# Side-chain variation in a minibinder against protein-glutamate methylesterase

The target is a protein-glutamate methylesterase from Bacillaceae. Its binding site combines glycine-containing loops, which offer backbone groups and nonpolar side chains, with a helical surface bearing phenylalanine, leucine and arginine.

Target sequence: MMIERNQVNDRNGHSVIVAIGSSTGGPNALQKLFEQLPHHLSYPIVIAQHMPGHFTALLAKRLNEQFSFQIKEAQHDEVVQNGVVYIAPGGWQTTLVQKGNRAFFKITEPHQADLYHPSINTLFASTTFFNKKILVVLTGMGRDGSASLQAVKQSGGCTILAEAKESAIISGMPDAAIKTGQVDWELTHIDIGKWLHERGGSL

The binder has 83 residues and meets this site mainly through its third and fourth helices.

Starting sequence: MTAWERFLEYIEEADDDFDEEELEEFLEELSYEELVEILREINEILSEVDEEELEEHFREIIYVVVAYFEEERFFGRRARRRR

Predicted complex (target, then binder):
Amino acid sequence: MMIERNQVNDRNGHSVIVAIGSSTGGPNALQKLFEQLPHHLSYPIVIAQHMPGHFTALLAKRLNEQFSFQIKEAQHDEVVQNGVVYIAPGGWQTTLVQKGNRAFFKITEPHQADLYHPSINTLFASTTFFNKKILVVLTGMGRDGSASLQAVKQSGGCTILAEAKESAIISGMPDAAIKTGQVDWELTHIDIGKWLHERGGSL
Amino acid sequence: MTAWERFLEYIEEADDDFDEEELEEFLEELSYEELVEILREINEILSEVDEEELEEHFREIIYVVVAYFEEERFFGRRARRRR
Repeated sequence: MMIERNQVNDRNGHSVIVAIGSSTGGPNALQKLFEQLPHHLSYPIVIAQHMPGHFTALLAKRLNEQFSFQIKEAQHDEVVQNGVVYIAPGGWQTTLVQKGNRAFFKITEPHQADLYHPSINTLFASTTFFNKKILVVLTGMGRDGSASLQAVKQSGGCTILAEAKESAIISGMPDAAIKTGQVDWELTHIDIGKWLHERGGSL
Repeated sequence: MTAWERFLEYIEEADDDFDEEELEEFLEELSYEELVEILREINEILSEVDEEELEEHFREIIYVVVAYFEEERFFGRRARRRR
């Protein structure tokens, strides 16, 4: 180190997290969104895709082969690094935890009552300690992701995007998010990617 | 008949005797647009009923349809054999 910059992350304009929730139609939407991103990301992206464990590893591998930025499954106790896209491993719950001036993944077994693993709500709720949060709800059935939006918005520095009906193969999850009144932008998955691109260097 | 109506007839004929392989064979005969039609009809049902309130075999059917769509659309057939 560097001097103490590592200990004061919460006021830093670079203390940013992008968290994305997706379900049915998600892999295609993610691919199209990522096609719009810059070759080098200045922030981390974490994805909770409703998908079994065997498939989240395959999804990460497939996307990683297509793009210049690294895409991988999140691992327990791994440090969250800018420029990396993380996919929450299927069959587990993934949360972000703060230890000093860094963020780490915490990967735990779901409770028996948990309907989803990964849960989008669980991931989103864990972002509150970041100075800036960008939450994205893409195509899917159900309403996972929606219950956490108000609390994250209230933590400050939060922008919420939902996939527009025009691009969402299944609009259930984005519609539920929009109905909460917390969504700032309704954009196609391509335009969400462009939105992140235009703000990625200055987030 | 619509793809949704054919799907409903398939489910009614299967009743409680769900067979994942037979469902996958039915799905293999559908176009992309027909699969999306079925998925959207399922989504409309779920907008009025919580998924946890559905009968277990119907949730299993939904799971197979969704898994089939993702595997064929994004991963291709070889991905299924690795499960």

All structures and mutational effects described here are computed predictions rather than measurements. Each variant derives from, and is compared with, the best design so far, termed the incumbent.

## 1. Positions 39, 75 and 83

This variant mutates leucine 39 to aspartate, phenylalanine 75 to tyrosine and arginine 83 to lysine. Leu39, in helix 3, rests against target Thr24 and Met141; Phe75, in helix 4, contacts target Met51, Phe55, Leu58 and Leu59; Arg83 has no stable partner. Owing to these mutations, the predicted complex weakens greatly. No reliable pose emerges. Placing a charge against methionine is a plausible cause, although the three effects cannot be separated.

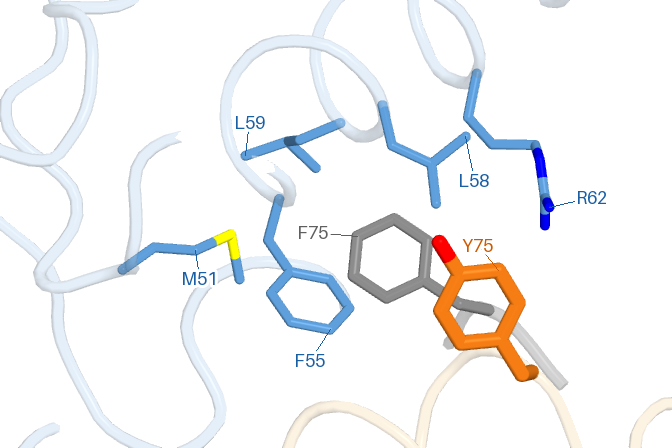
Phenylalanine 75 to tyrosine, overlaid on the earlier pose, with the old side chain gray, the new orange, and target residues including Phe55, Leu58 and Leu59 blue. Throughout, dashed lines are the polar contacts of just the one model drawn; some don't hold up in repeat predictions, and the text doesn't count them.

## 2. Positions 63, 67 and 73

Helix 4 receives tyrosine 63 to tryptophan, alanine 67 to asparagine and arginine 73 to threonine. Tyr63 contacts target Pro52, Ala67 lacks a steady contact, and Arg73 grazes target Asn28. The resulting sequence is predicted to bind more tightly and becomes the incumbent. Trp63 spans target Met51 and Pro52, Asn67 also meets that proline, and binder Glu70 gains the methionine, while Thr73 has no stable partner. Broader coverage of this nonpolar loop may explain the collective gain.

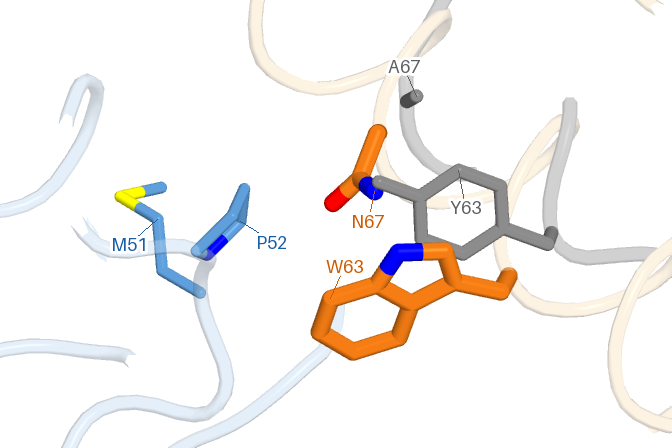
Tyrosine 63 to tryptophan and alanine 67 to asparagine, beside target Met51 and Pro52.

## 3. Position 70

The mutation is glutamate 70 to leucine, in helix 4. Glu70 hydrogen-bonds to the backbone of target Gly25 and touches target Pro27 and Met51. Predicted affinity falls far below the incumbent's. Leucine preserves both packing contacts but cannot form the hydrogen bond, suggesting that this loop needs a polar partner.

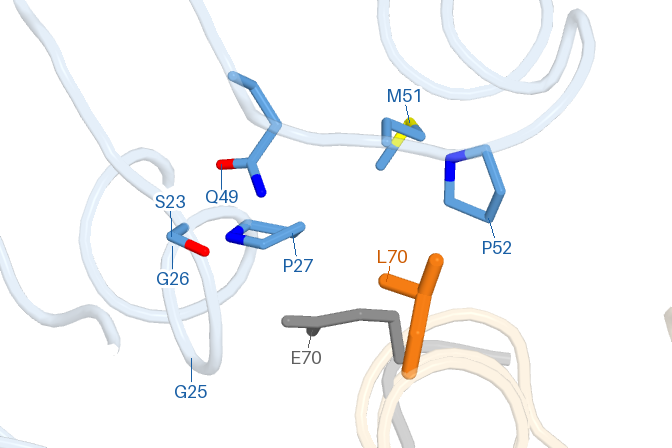
Glutamate 70 to leucine, near target Gly25, Pro27 and Met51.

## 4. Position 74

Mutating phenylalanine 74 to isoleucine replaces a helix 4 ring lying among target Pro27, Asn28, Gln31, Leu59 and Arg62. This yields a much looser binder in the prediction. Ile74 keeps only the proline contact and a backbone hydrogen bond to the arginine. The shorter, branched side chain probably cannot span the same surface.

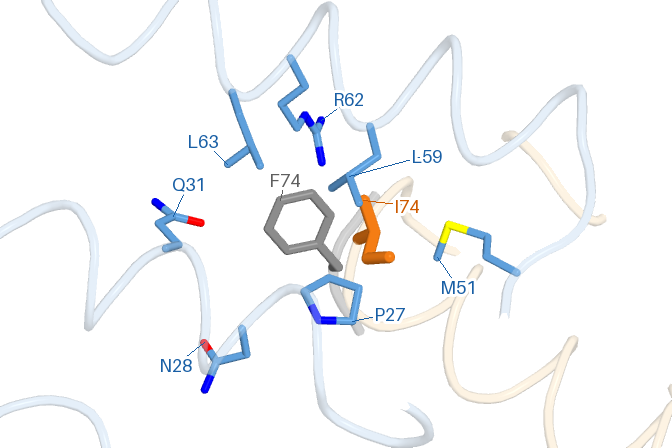
Phenylalanine 74 to isoleucine, among target Pro27, Gln31, Leu59 and Arg62.

## 5. Positions 69, 71 and 75

This variant combines phenylalanine 69 to tyrosine, glutamate 71 to phenylalanine and phenylalanine 75 to valine, all in helix 4. Phe69 contacts target Thr24 and Ile169, Glu71 target Phe55, and Phe75 target Leu58 and Leu59. Compared with the incumbent, the variant shows a loss of predicted affinity. Tyr69 loses the isoleucine, Phe71 finds no additional partner, and Val75 leaves both leucines, merely brushing target Arg62. Reduced nonpolar packing may be responsible, perhaps compounded by binder Arg78 approaching that like-charged arginine.

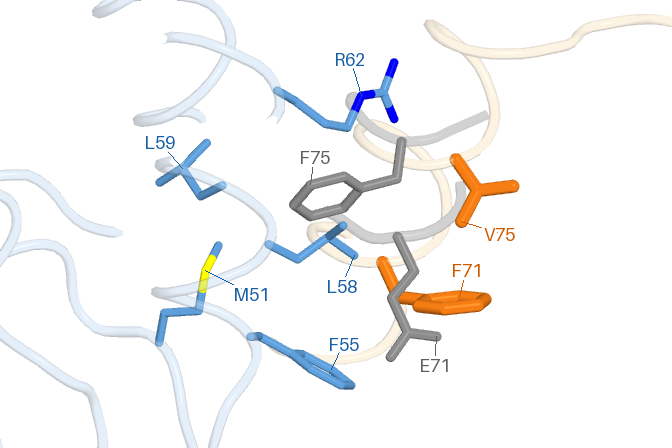
Phenylalanine 75 to valine and glutamate 71 to phenylalanine, near target Phe55, Leu58, Leu59 and Arg62.

## 6. Positions 51, 67 and 74

The mutations are glutamate 51 to tyrosine, asparagine 67 to tyrosine and phenylalanine 74 to histidine. Loop residue Glu51 hydrogen-bonds to target Tyr116, Asn67 meets target Pro52, and Phe74 bridges two target helices. If these mutations are introduced, the target is expected to find the binder a far looser partner. Tyr51 exchanges the hydrogen bond for contact with target Leu115, Tyr67 retains the proline, and His74 loses target Asn28 and Gln31. Both the missing bond and the smaller, more polar ring could contribute.

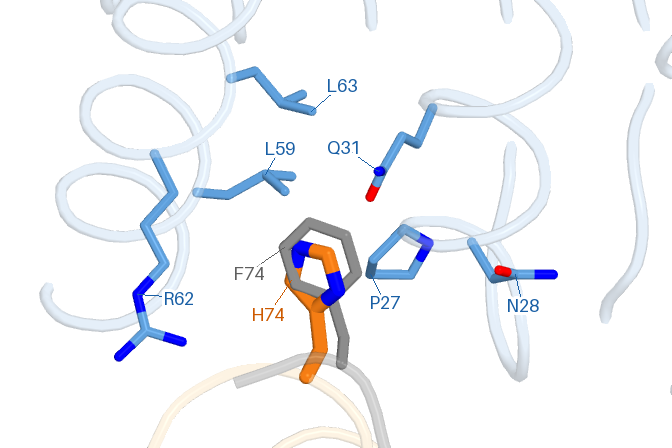
Phenylalanine 74 to histidine, with target Pro27, Asn28, Gln31 and Leu59.

## 7. Positions 36, 66 and 69

Here valine 36 to methionine accompanies valine 66 to methionine and phenylalanine 69 to tyrosine. In the incumbent, Val36 has no steady contact, Val66 touches target Met141, and Phe69 meets target Thr24 and Ile169. With these mutations, the modelled complex weakens sharply. Met66 gains partners and binder Asn43 hydrogen-bonds to target Ser171, but Met36 and Tyr69 only skim the surface. Binder Leu39 loses its packing, and binder Arg40 its bond to the target Ile169 backbone. The added bulk may displace helix 3.

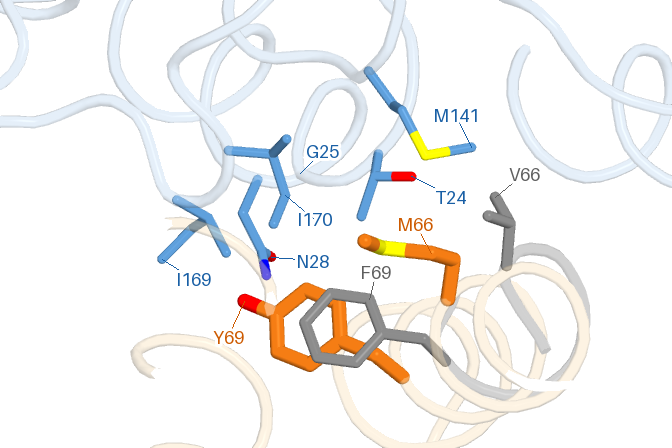
Valine 66 to methionine and phenylalanine 69 to tyrosine, near target Thr24, Met141, Ile169 and Ile170.

## 8. Positions 39, 70 and 75

This variant mutates leucine 39 to phenylalanine, glutamate 70 to glutamine and phenylalanine 75 to leucine. On the target, the original residues engage Thr24 and Met141, the Gly25 backbone, and Leu58 and Leu59, respectively. The sequence is predicted to bind far more loosely. It cannot be placed with confidence, so contacts offer no explanation, though crowding at position 39 is conceivable.

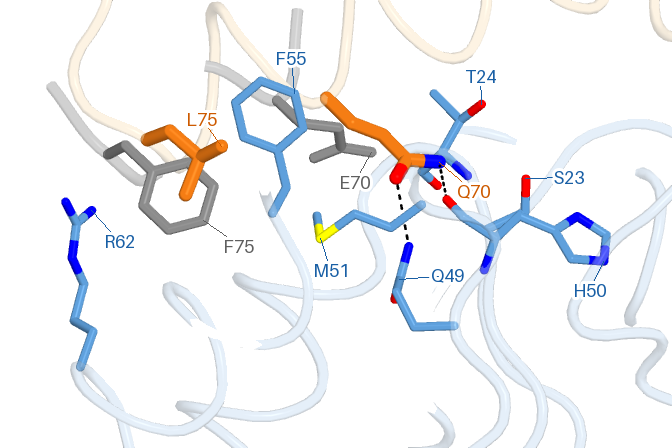
Glutamate 70 to glutamine and phenylalanine 75 to leucine, with target Ser23, Met51, Phe55 and Arg62.

## 9. Positions 42, 43 and 63

The mutations are isoleucine 42 to valine and asparagine 43 to valine, in helix 3, with tryptophan 63 to tyrosine. Ile42 contacts target Met141, Asn43 target Ile170, and Trp63 target Met51 and Pro52. Computed affinity is greatly diminished, and no dependable pose remains. Smaller side chains and valine's modest helix propensity are possible causes, but no mutation is isolated.

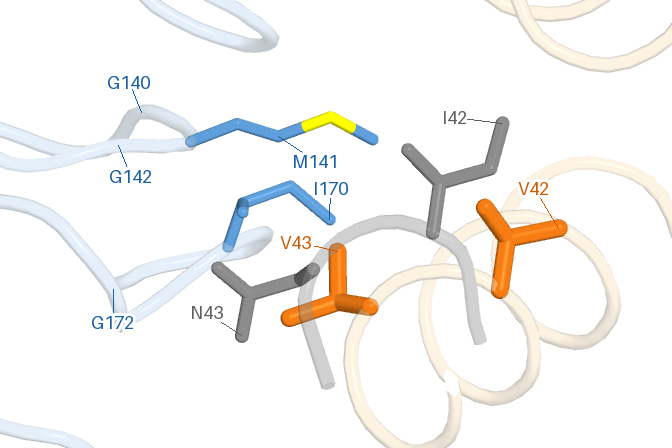
Asparagine 43 to valine and isoleucine 42 to valine, near target Met141 and Ile170.

## 10. Position 70

Mutating glutamate 70 to asparagine shortens and neutralizes the side chain bonded to the target Gly25 backbone. This yields a tighter predicted binder, which becomes the incumbent. Asn70 hydrogen-bonds to the backbones of both target Ser23 and Gly25 while still touching target Pro27. Elsewhere, binder Leu39, Asn43 and Trp63 gain target Ile170, Met141 and His50, respectively. A compact amide, able to donate and accept hydrogen bonds, appears to suit this loop better than glutamate or leucine.

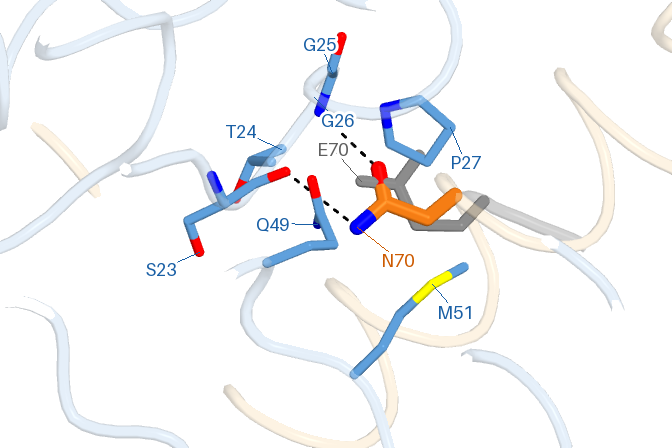
Glutamate 70 to asparagine, beside target Ser23, Gly25 and Pro27.

## 11. Position 16

Mutating aspartate 16 to glutamate lengthens a loop residue with no stable target contact. Relative to the incumbent, the binder shows essentially no change in predicted affinity. Glu16 keeps the charge and likewise lies outside the interface, which probably explains the result. The incumbent stands.

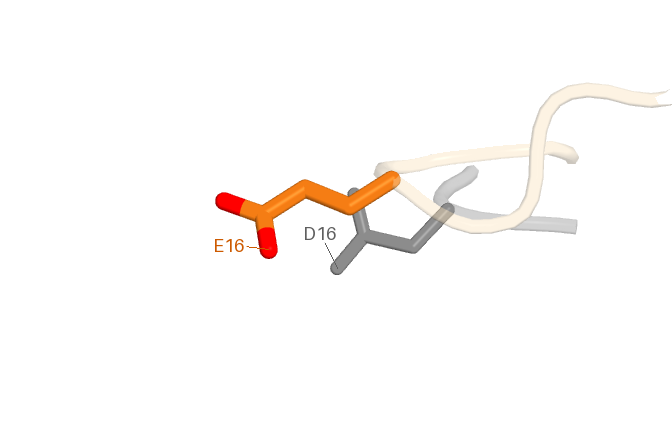
Aspartate 16 to glutamate, with no target residue near enough to draw.

## 12. Position 50

The mutation is aspartate 50 to glycine, at a loop position forming a salt bridge with target Arg143. With glycine in place, the target is expected to find the binder about as tight a partner. Gly50 scarcely reaches the arginine, but binder Glu51 gains a hydrogen bond to that arginine's backbone and contact with target Leu115. These may offset the lost salt bridge. The mutation is not carried forward.

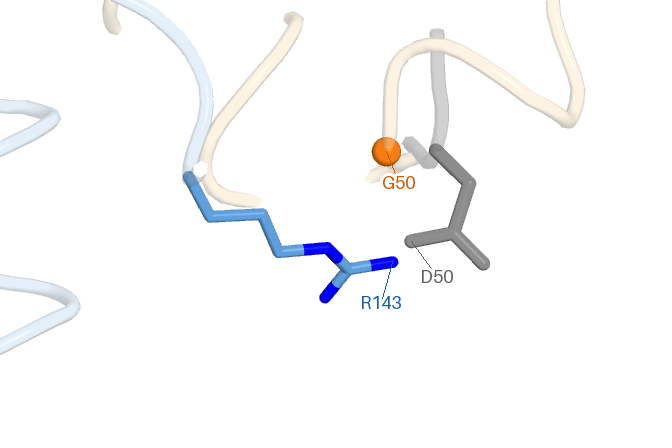
Aspartate 50 to glycine, beside target Arg143.

## 13. Position 69

Mutating phenylalanine 69 to isoleucine removes the ring lying against target Thr24 and Ile169. Owing to this mutation, the predicted complex weakens greatly. Ile69 retains only the threonine; binder Arg40 loses its bond to the target Ile169 backbone, and binder Val66 its contact with target Met141. Phenylalanine's reach and nonpolar tip may steady this region, consistent with the reduced Ile169 contact in both Tyr69 variants.

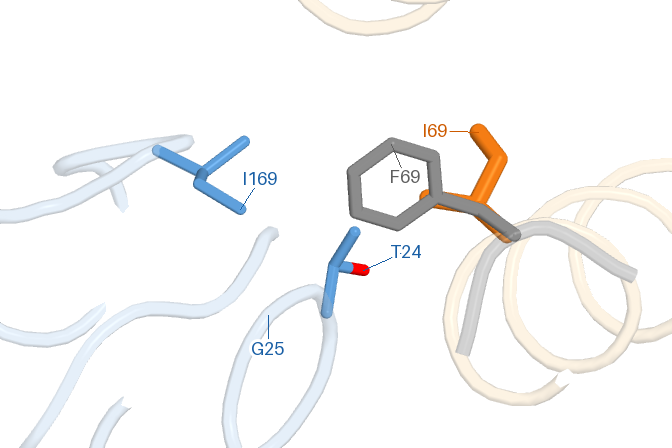
Phenylalanine 69 to isoleucine, near target Thr24, Gly25 and Ile169.

## 14. Position 83

The mutation arginine 83 to leucine alters the final residue, which has no steady target partner. It yields a binder predicted to be roughly equivalent to the incumbent, which is retained. Leu83 also makes no lasting contact, so charge here seems to matter little.

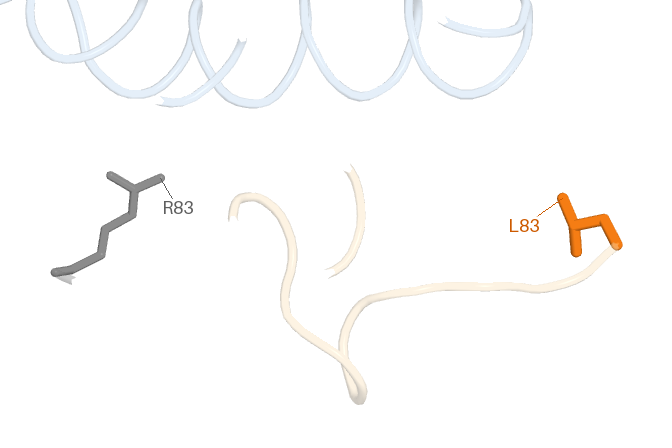
Arginine 83 to leucine, with the old binder overlaid on the new pose and no target residue near enough to draw.

## 15. Position 75

Mutating phenylalanine 75 to aspartate replaces a ring set against target Phe55, Leu58, Leu59 and Arg62. Compared with the incumbent, the variant loses predicted affinity and is set aside. Asp75 forms a salt bridge with the arginine but relinquishes the nonpolar contacts. The ion pair apparently cannot compensate for uncovering this hydrophobic patch.

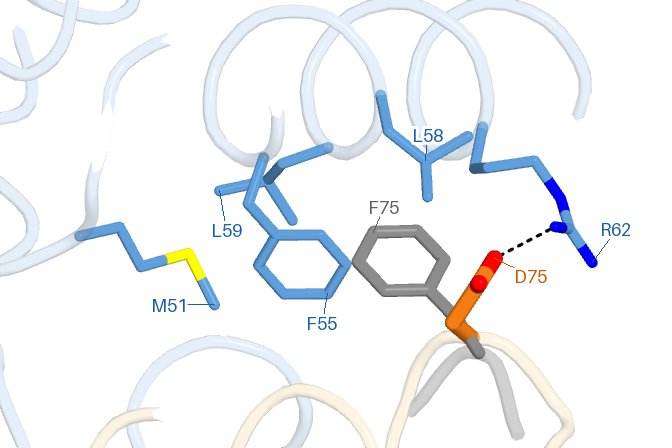
Phenylalanine 75 to aspartate, with target Phe55, Leu58, Leu59 and Arg62.

## The final design and the preferences of the site

Variant 10 is the best overall, with a confidently modelled interface and far better predicted binding than the starting design. It carries tyrosine 63 to tryptophan, alanine 67 to asparagine, glutamate 70 to asparagine and arginine 73 to threonine.

Final sequence: MTAWERFLEYIEEADDDFDEEELEEFLEELSYEELVEILREINEILSEVDEEELEEHFREIIWVVVNYFNEETFFGRRARRRR

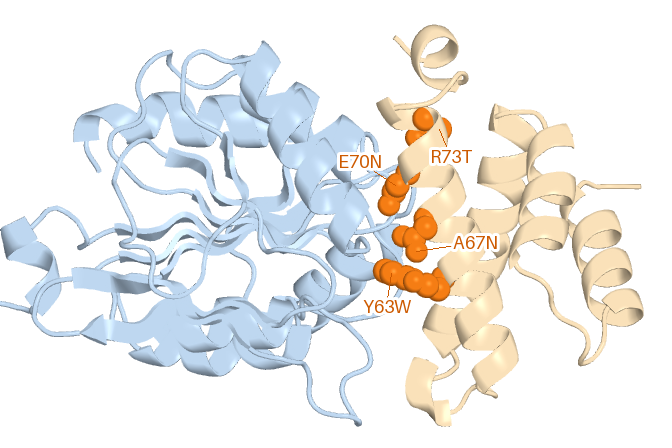
The final complex, with the target pale blue, the binder pale orange and side chains differing from the start as orange spheres.

The predictions favor aromatic packing around a short polar side chain on binder helix 4. Phenylalanine is preferred at position 69, against target Thr24 and Ile169; at 74, between target Pro27 and Leu59; and at 75, over target Phe55 and Leu58. Asparagine at 70 complements the backbone of target Ser23 and Gly25. Single mutations support each of these choices.

Binder Trp63, Asn67 and Thr73 are favored as a group, the first two covering target Pro52. Retaining binder Leu39, Ile42 and Val66 as aliphatic partners for target Met141 also appears favorable, although that evidence comes only from combined mutations. Binder positions 16, 50 and 83 tolerate the single changes examined. The predictions disfavor replacing the interface rings with smaller or charged side chains, removing hydrogen bonding at position 70 and, less certainly, adding charge or bulk around target Met141.